Scientist: The target is dynein light chain from Cimicoidea: MEISLNAEAPPELPPYDTKFYQERTPVVKFTDMTDRMKKEVIALTHKALAKFLEESEVAAYIKAGLDRKYAAGSWQVIIGRNVGLSCCYEIGKFIYFYIGQHGFIIYRTGAI

The starting antibody Fv, numbered sequentially along each chain, is: VH: QVQLVQSGAEVKKPGSSVKVSCKASGGDFDYFEISWVRQAPGQGLEWMGSIIPILEEINYAQKFQGRVTITADESTSTAYMELSSLRSEDTAVYYCARRESPESDHWGQGTLVTVSS VL: DIQMTQSPSSVSASVGDRVTITCRASQGINNHLNWYQQKPGKAPKLLIYAASRLRSGVPSRFSGSGSGTDFTLTISSLQPEDFATYYCQQLLTGYTFGQGTKVEIK

Computed backbone of the complex, before any changes:
């Protein structure tokens, strides 16, 4: 499956500041995941955000958790507010969402 | 604003079990990790275990493996910690705690459990 | 489980003294280390996270250092309100605590 998107931050977001981030409600922009998988990805993301300050470490933690739980193919995790993306992904294995100021694009590739 | 409200104090006999509850405010209960920590009178803090409800991820400290059961009820936004085969050294204040970022954690008020004959 | 060994078990000190508390992990924990202050009858209060980051509202006389296995909490000039028990906690896997260090008035 192919997708091209321009992942722009919602307008009028406050300045990016992980120190004072309190918003926990995810805003899903696009997904073809099942409801269960979507919830699990979001929970893993919350755990990563509770554990790490650096976005690269957050991304690595999410990827490691997904690779362990869904051990086919390779998961990709992108964190950012203004991202242009064109990629191929496994059907049913793509999500794009925000938790507050953090934009997440997470999908699986490989094995198929 | 997250608040963790725990059940009231309990007095138990040796050999029995206790189940402490921890109710979270808010609609996102099952996404976050809830830990259980205890402190015997005059003693240090002991981490007992944790649960992330939606991931069905439960972890127990080795010391409590086999005696502790941690569960969650999504419909009531409540986590539970059950400790079995109680002994006098299990007399302690039991806390639940939730972390949302490296800087931000929330602690319940604590529940005193007294184990005496 | 990762064991946390905290020392000393107690410190007798005067207002204005520099106090140093150490914590050693049984294996590498990177910077996944918190420091807490606890006063009698209260839940622990987070002071330092990620080994060296000061929580908002915590006085600058508190500082944390270290990575890997060896960590230090320093109070540069002890104040009357700092007499309490201090705990380290590792957050890499499980969330085990050190035994605590009681800071008492001399």
């Amino acid at each position: 499956m192919e997708i091209s998107l321009n992942a722009e931050a919602p307008p009028e977001l406050p300045p990016y500041d992980t120190k004072f981030y309190q918003e926990r409600t995810p805003v899903v922009k696009f997904t073809d995941m099942t409801d269960r998988m979507k919830k699990e990805v979001i929970a893993l993301t919350h755990k990563a955000l509770a554990k790490f300050l650096e976005e690269s470490e957050v991304a690595a933690y999410i990827k490691a958790g997904l690779d362990r739980k869904y051990a086919a193919g390779s998961w990709q995790v992108i964190i950012g507010r203004n991202v242009g993306l064109s990629c191929c992904y496994e059907i049913g294995k793509f999500i794009y969402f925000y938790i507050g100021q953090h934009g997440f694009i997470i999908y699986r590739t490989g094995a198929i | 604003q997250v608040q963790l409200v725990q059940s009231g104090a309990e007095v138990k006999k040796p050999g029995s079990s206790v189940k402490v509850s921890c109710k979270a405010s808010g609609g996102d209960f099952d996404y976050f990790e809830i830990s259980w920590v205890r402190q015997a009178p005059g003693q240090g803090l002991e981490w007992m275990g944790s649960i992330i409800p939606i991931l069905e991820e439960i972890n127990y400290a080795q010391k409590f493996q086999g005696r502790v059961t941690i569960t969650a009820d999504e419909s009531t936004s409540t986590a539970y910690m059950e400790l079995s085969s109680l002994r006098s050294e299990d007399t302690a204040v039991y806390y639940c705690a939730r972390r949302e970022s490296p800087e931000s954690d929330h602690w319940g008020q604590g529940t005193l459990v007294t184990v005496s004959s | 489980d990762i064991q946390m060994t905290q020392s000393p078990s107690s410190v007798s000190a005067s207002v204005g003294d520099r106090v140093t508390i150490t914590c050693r992990a049984s294996q590498g924990i990177n910077n996944h280390l918190n420091w807490y202050q606890q006063k009698p009858g209260k839940a622990p209060k987070l002071l330092i996270y990620a080994a060296s980051r000061l929580r908002s509202g915590v006085p600058s006389r508190f500082s944390g250092s270290g990575s890997g296995t060896d960590f230090t909490l320093t109070i540069s000039s002890l104040q009357p309100e700092d007499f309490a028990t201090y705990y380290c906690q590792q957050l890499l896997t499980g969330y085990t605590f050190g035994q605590g260090t009681k800071v008492e008035i001399k």

Colleague: Every structure and effect on binding here is computed rather than measured.

Scientist: What does L to I at light position 91 do?

Colleague: It is predicted to boost binding. Light L91 only grazes target K51, whereas I91 makes a backbone hydrogen bond to it. Light H32 also trades packing on target K51 for a hydrogen bond to target E57, so branching nearer the backbone may reposition the light loops. This becomes the parent sequence.

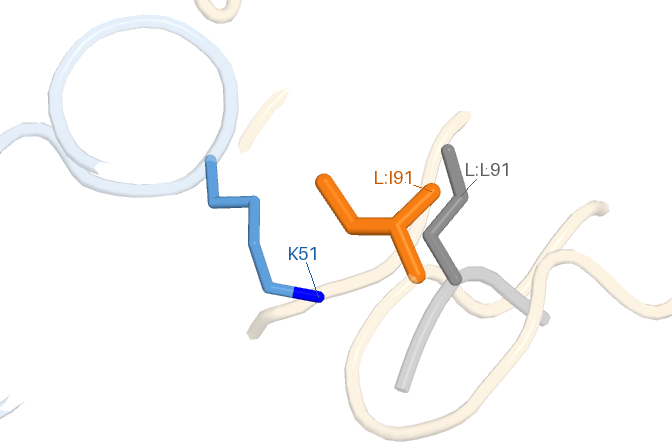
L to I at light position 91 beside target K51, with the old side chain gray, the new orange and target residues blue. Throughout, dashed lines are the polar contacts of just the one model drawn; the text goes by what most predictions agree on, which may be fewer bonds.

Scientist: And L to V at heavy position 55, R to L at heavy 99 and Y to S at light 95?

Colleague: That variant scores far below the parent sequence and cannot be placed reliably. In the parent, heavy L55 rests against target E40, A43 and L44, and heavy R99 against target A50. Shorter side chains may lose that support.

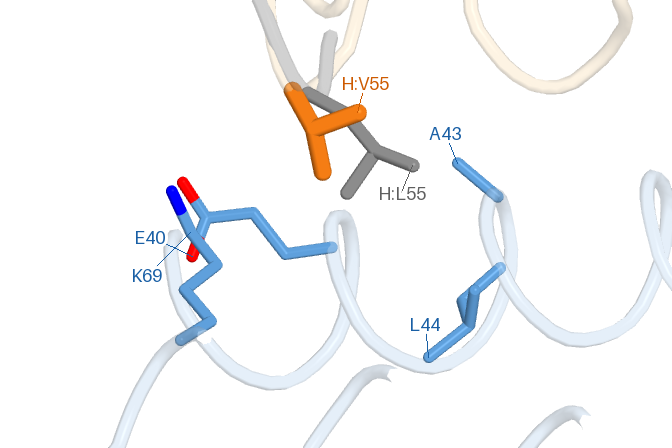
L to V at heavy position 55, overlaid on the parent pose near target E40, A43 and L44.

Scientist: What about E to D at heavy position 33, L to R at heavy 55 and R to Y at light 53?

Colleague: The predicted effect is strongly negative. The shorter heavy D33 loses the salt bridge to target K47. Heavy R55 keeps only the packing on target L44 and approaches target R68, probably causing repulsion. Light Y53 preserves the contact with target L53.

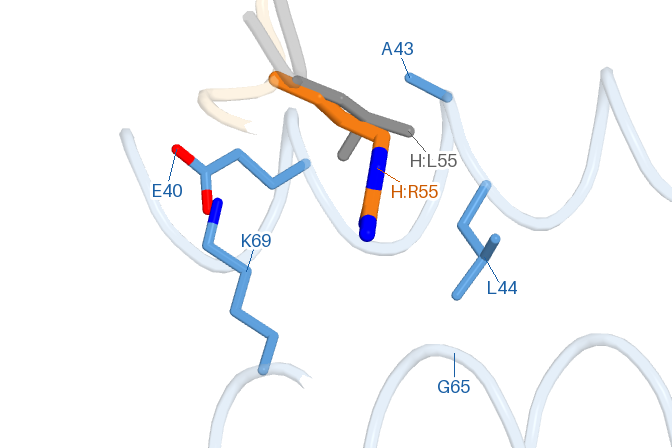
L to R at heavy position 55, with target E40, A43 and L44.

Scientist: How do F to L at heavy position 32 and L to I at light 92 fare?

Colleague: Predicted binding is essentially unchanged, so the parent stays. Heavy L32 retains target H46 and adds target E23, while light I92 loses the backbone hydrogen bond to target K51. Gains and losses here and elsewhere may cancel.

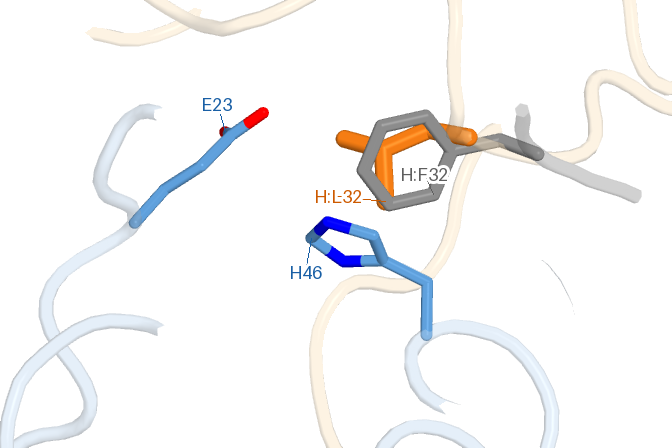
F to L at heavy position 32, with target E23 and H46.

Scientist: And S to G at heavy position 101, P to R at heavy 102 and L to F at light 92?

Colleague: The variant scores about level and is not kept. Heavy R102 hydrogen-bonds to the backbone of target L49, F52 and L53. However, proline's packing on target A50 and F52 disappears, as does the bond from light H32 to target E57, perhaps offsetting the gain.

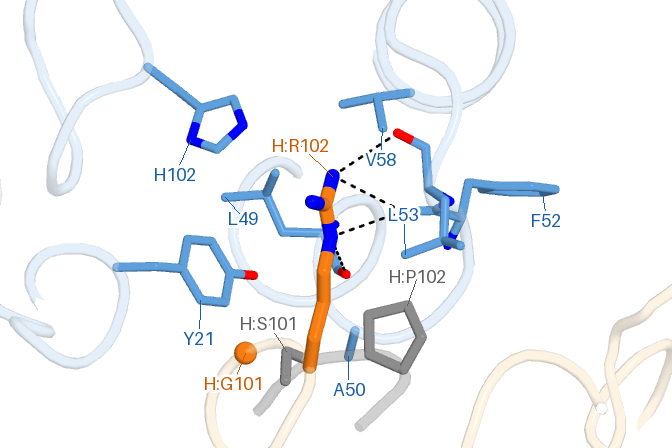
S to G at heavy position 101 and P to R at 102, with target Y21, L49, F52 and L53.

Scientist: What follows from E to Y at heavy position 57, E to N at heavy 100 and L to M at light 92?

Colleague: Together they are predicted to diminish binding. Both glutamates made only marginal contact, and light M92 keeps its backbone bond. The cost may be indirect: heavy E56 loses its salt bridge to target R36, and heavy I54 its packing on target A43.

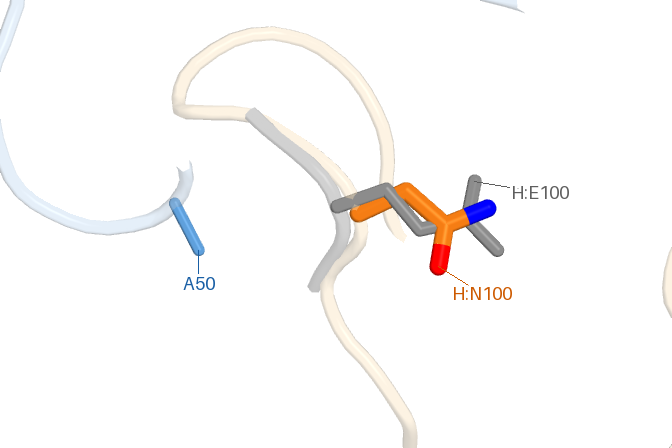
E to N at heavy position 100, with target A50.

Scientist: What about F to N at heavy position 32, I to K at 54 and S to F at 101?

Colleague: That scores far below the parent, with no dependable pose. Polar replacements may disrupt the packing of heavy F32 on target H46 and heavy I54 on target K39, E40 and A43. Heavy F101 could also crowd its neighbours.

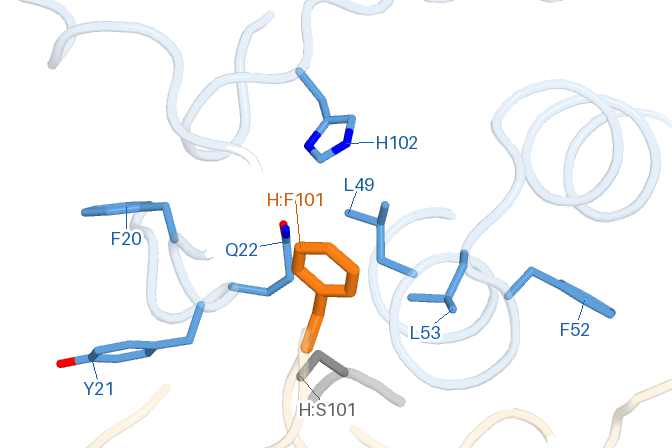
S to F at heavy position 101, overlaid on the parent pose near target Y21, Q22 and L49.

Scientist: And L to H at heavy position 55 alone?

Colleague: It is predicted to bind more weakly. Histidine gives up leucine's packing on target E40, A43 and L44 and merely brushes target R36, while heavy I54 loses target A43. This helical patch seems to suit an aliphatic side chain better than a polar ring.

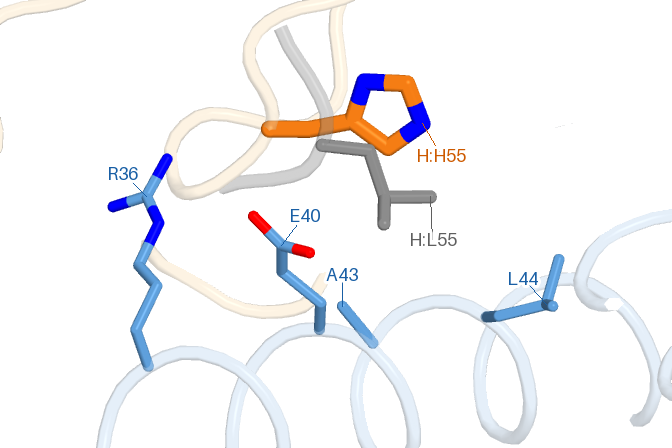
L to H at heavy position 55, with target R36, E40, A43 and L44.

Scientist: How about I to T at heavy position 52, S to T at heavy 101 and Y to S at light 95?

Colleague: The predicted effect is positive, and all three enter the parent sequence. Heavy T101 settles against target Y21 and Q22, where serine only skimmed target L49 and A50. Heavy T52 largely releases target K47, and light S95 has no stable contact. No single substitution can take the credit.

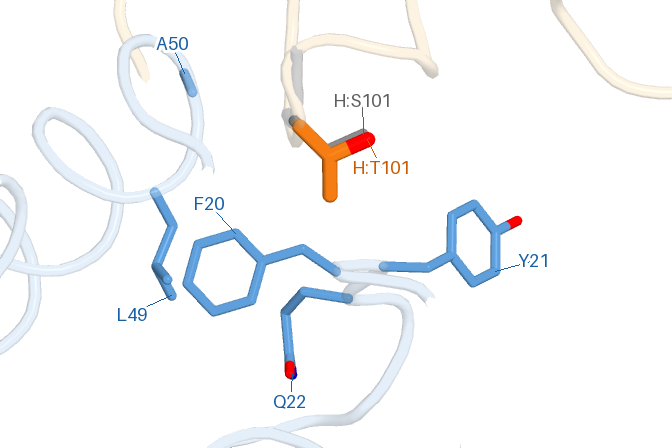
S to T at heavy position 101, with target Y21, Q22, L49 and A50.

Scientist: What do E to R at heavy position 56 and S to R at 104 do?

Colleague: The variant scores above the parent and replaces it. The contacts do not explain why: heavy R56 exchanges a salt bridge with target R36 for neighbouring positive charges, and heavy R104 gains only a glancing contact with target Q22.

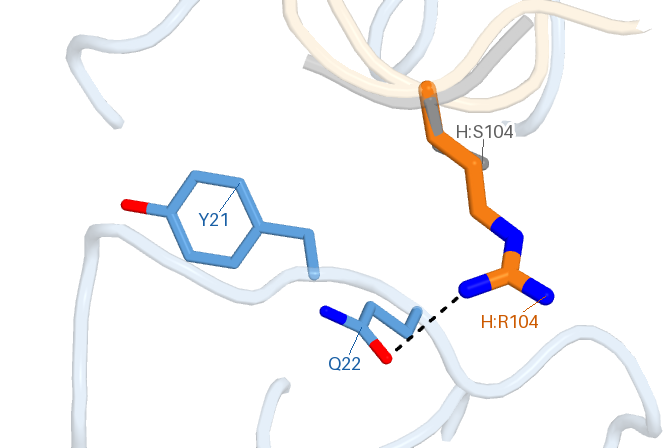
S to R at heavy position 104, with target Y21 and Q22.

Scientist: And P to N at heavy position 102?

Colleague: It is predicted to diminish binding sharply. Asparagine keeps target A50 and hydrogen-bonds to the backbone of target L49, but abandons target F52 and L53. A polar bond apparently cannot replace proline's nonpolar contact, and its rigidity may matter too.

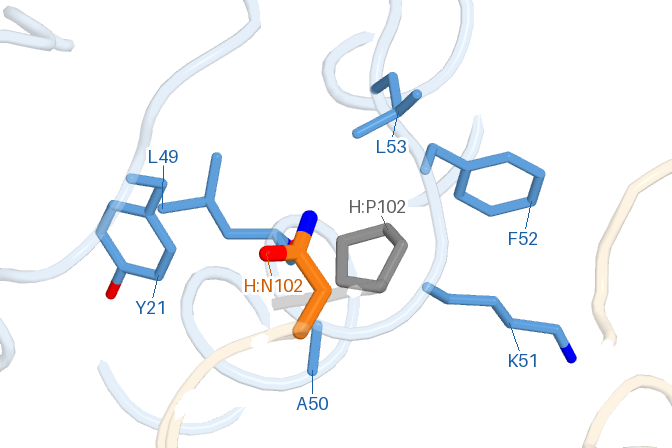
P to N at heavy position 102, with target L49, A50, F52 and L53.

Scientist: What about I to A at heavy position 54, T to I at 101 and P to M at 102?

Colleague: This scores below the parent. Heavy I101 and M102 maintain their predecessors' packing, but heavy A54 loses target E40, A43 and the backbone bond to target R36. That truncation is a plausible cause, though not isolated, and new salt bridges to target K39 do not appear to compensate.

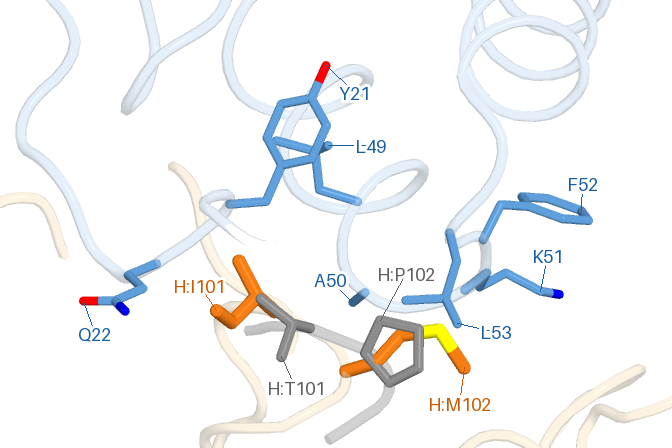
T to I at heavy position 101 and P to M at 102, with target Y21, A50, F52 and L53.

Scientist: And R to E at heavy position 56 with E to K at 100?

Colleague: The predicted effect is negative. Heavy E56 regains its salt bridge to target R36, but heavy K100 forfeits the packing and salt bridge that E100 now makes with target R24. Lysine probably suits that arginine poorly, although either substitution could contribute.

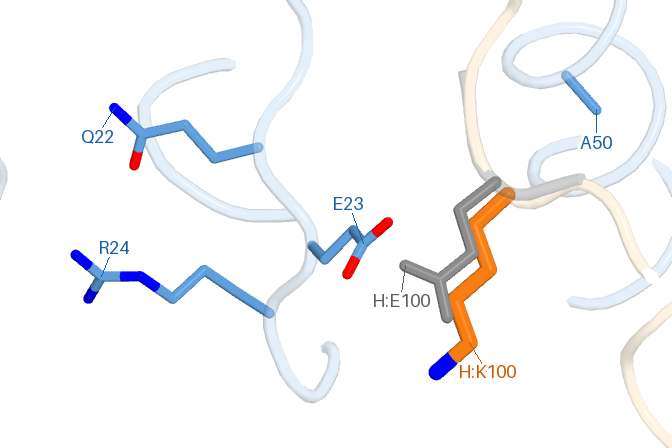
E to K at heavy position 100, with target Q22, E23, R24 and A50.

Scientist: How do F to D at heavy position 32, E to F at 33 and R to K at 99 fare?

Colleague: The variant is predicted to bind much more weakly. Heavy D32 forms a salt bridge with target R24, and heavy F33 meets target K47 and A50. Yet the aromatic packing on target R24 and H46 is gone, and heavy K99 scarcely reaches target A50. Those losses may dominate.

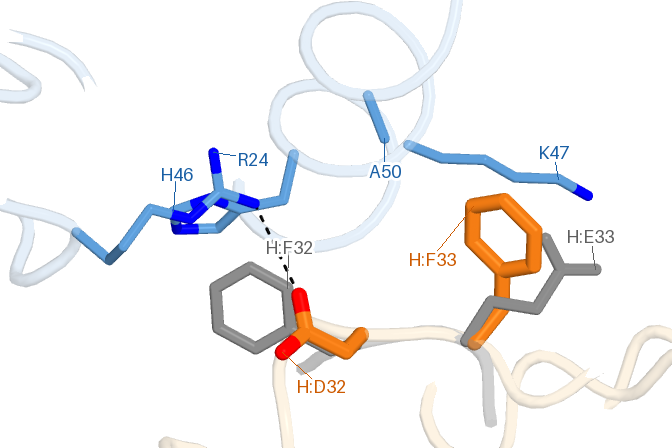
F to D at heavy position 32 and E to F at 33, with target R24, H46, K47 and A50.

Scientist: What does T to S at heavy position 101 do?

Colleague: The predicted effect is roughly neutral, and threonine stays. Serine loses the packing on target Y21, suggesting that this contact matters little here.

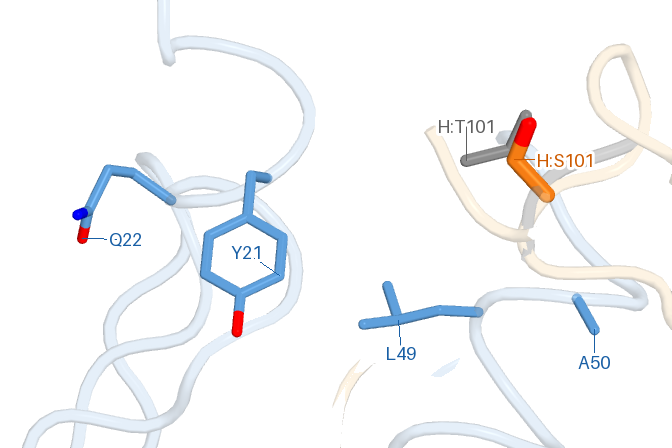
T to S at heavy position 101, with target Y21, Q22, L49 and A50.

Scientist: Which design is best overall?

Colleague: The one with light I91 and S95 and heavy T52, R56, T101 and R104, which scores far above the start: VH: QVQLVQSGAEVKKPGSSVKVSCKASGGDFDYFEISWVRQAPGQGLEWMGSITPILREINYAQKFQGRVTITADESTSTAYMELSSLRSEDTAVYYCARRETPERDHWGQGTLVTVSS VL: DIQMTQSPSSVSASVGDRVTITCRASQGINNHLNWYQQKPGKAPKLLIYAASRLRSGVPSRFSGSGSGTDFTLTISSLQPEDFATYYCQQILTGSTFGQGTKVEIK

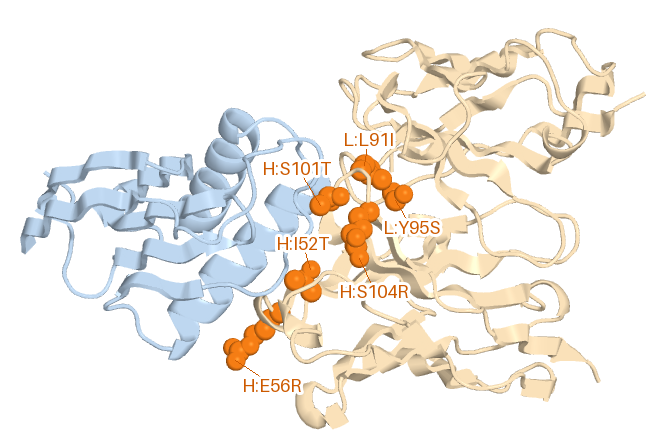
The final complex, with the target pale blue, the binder pale orange and substituted side chains as orange spheres.

Scientist: What does this target want from a binder?

Colleague: The predictions favor nonpolar packing along its helix and the adjoining loop. That means aromatic heavy Y31 and F32 around target H46, aliphatic heavy I54 and L55 around target A43, and heavy P102 against target A50, F52 and L53, with heavy R99 also covering A50. Leucine may be tolerated at heavy 32. Isoleucine is preferred to leucine at light 91, near target K51, and either serine or threonine serves at heavy 101.

Acidic heavy D28 and E100 pair with target R24 in the model, and heavy E57 with target K47, though an added salt bridge does not reliably improve predicted binding. Above all, the predictions argue against shrinking the central packing residues or making them polar, even in exchange for a new hydrogen bond.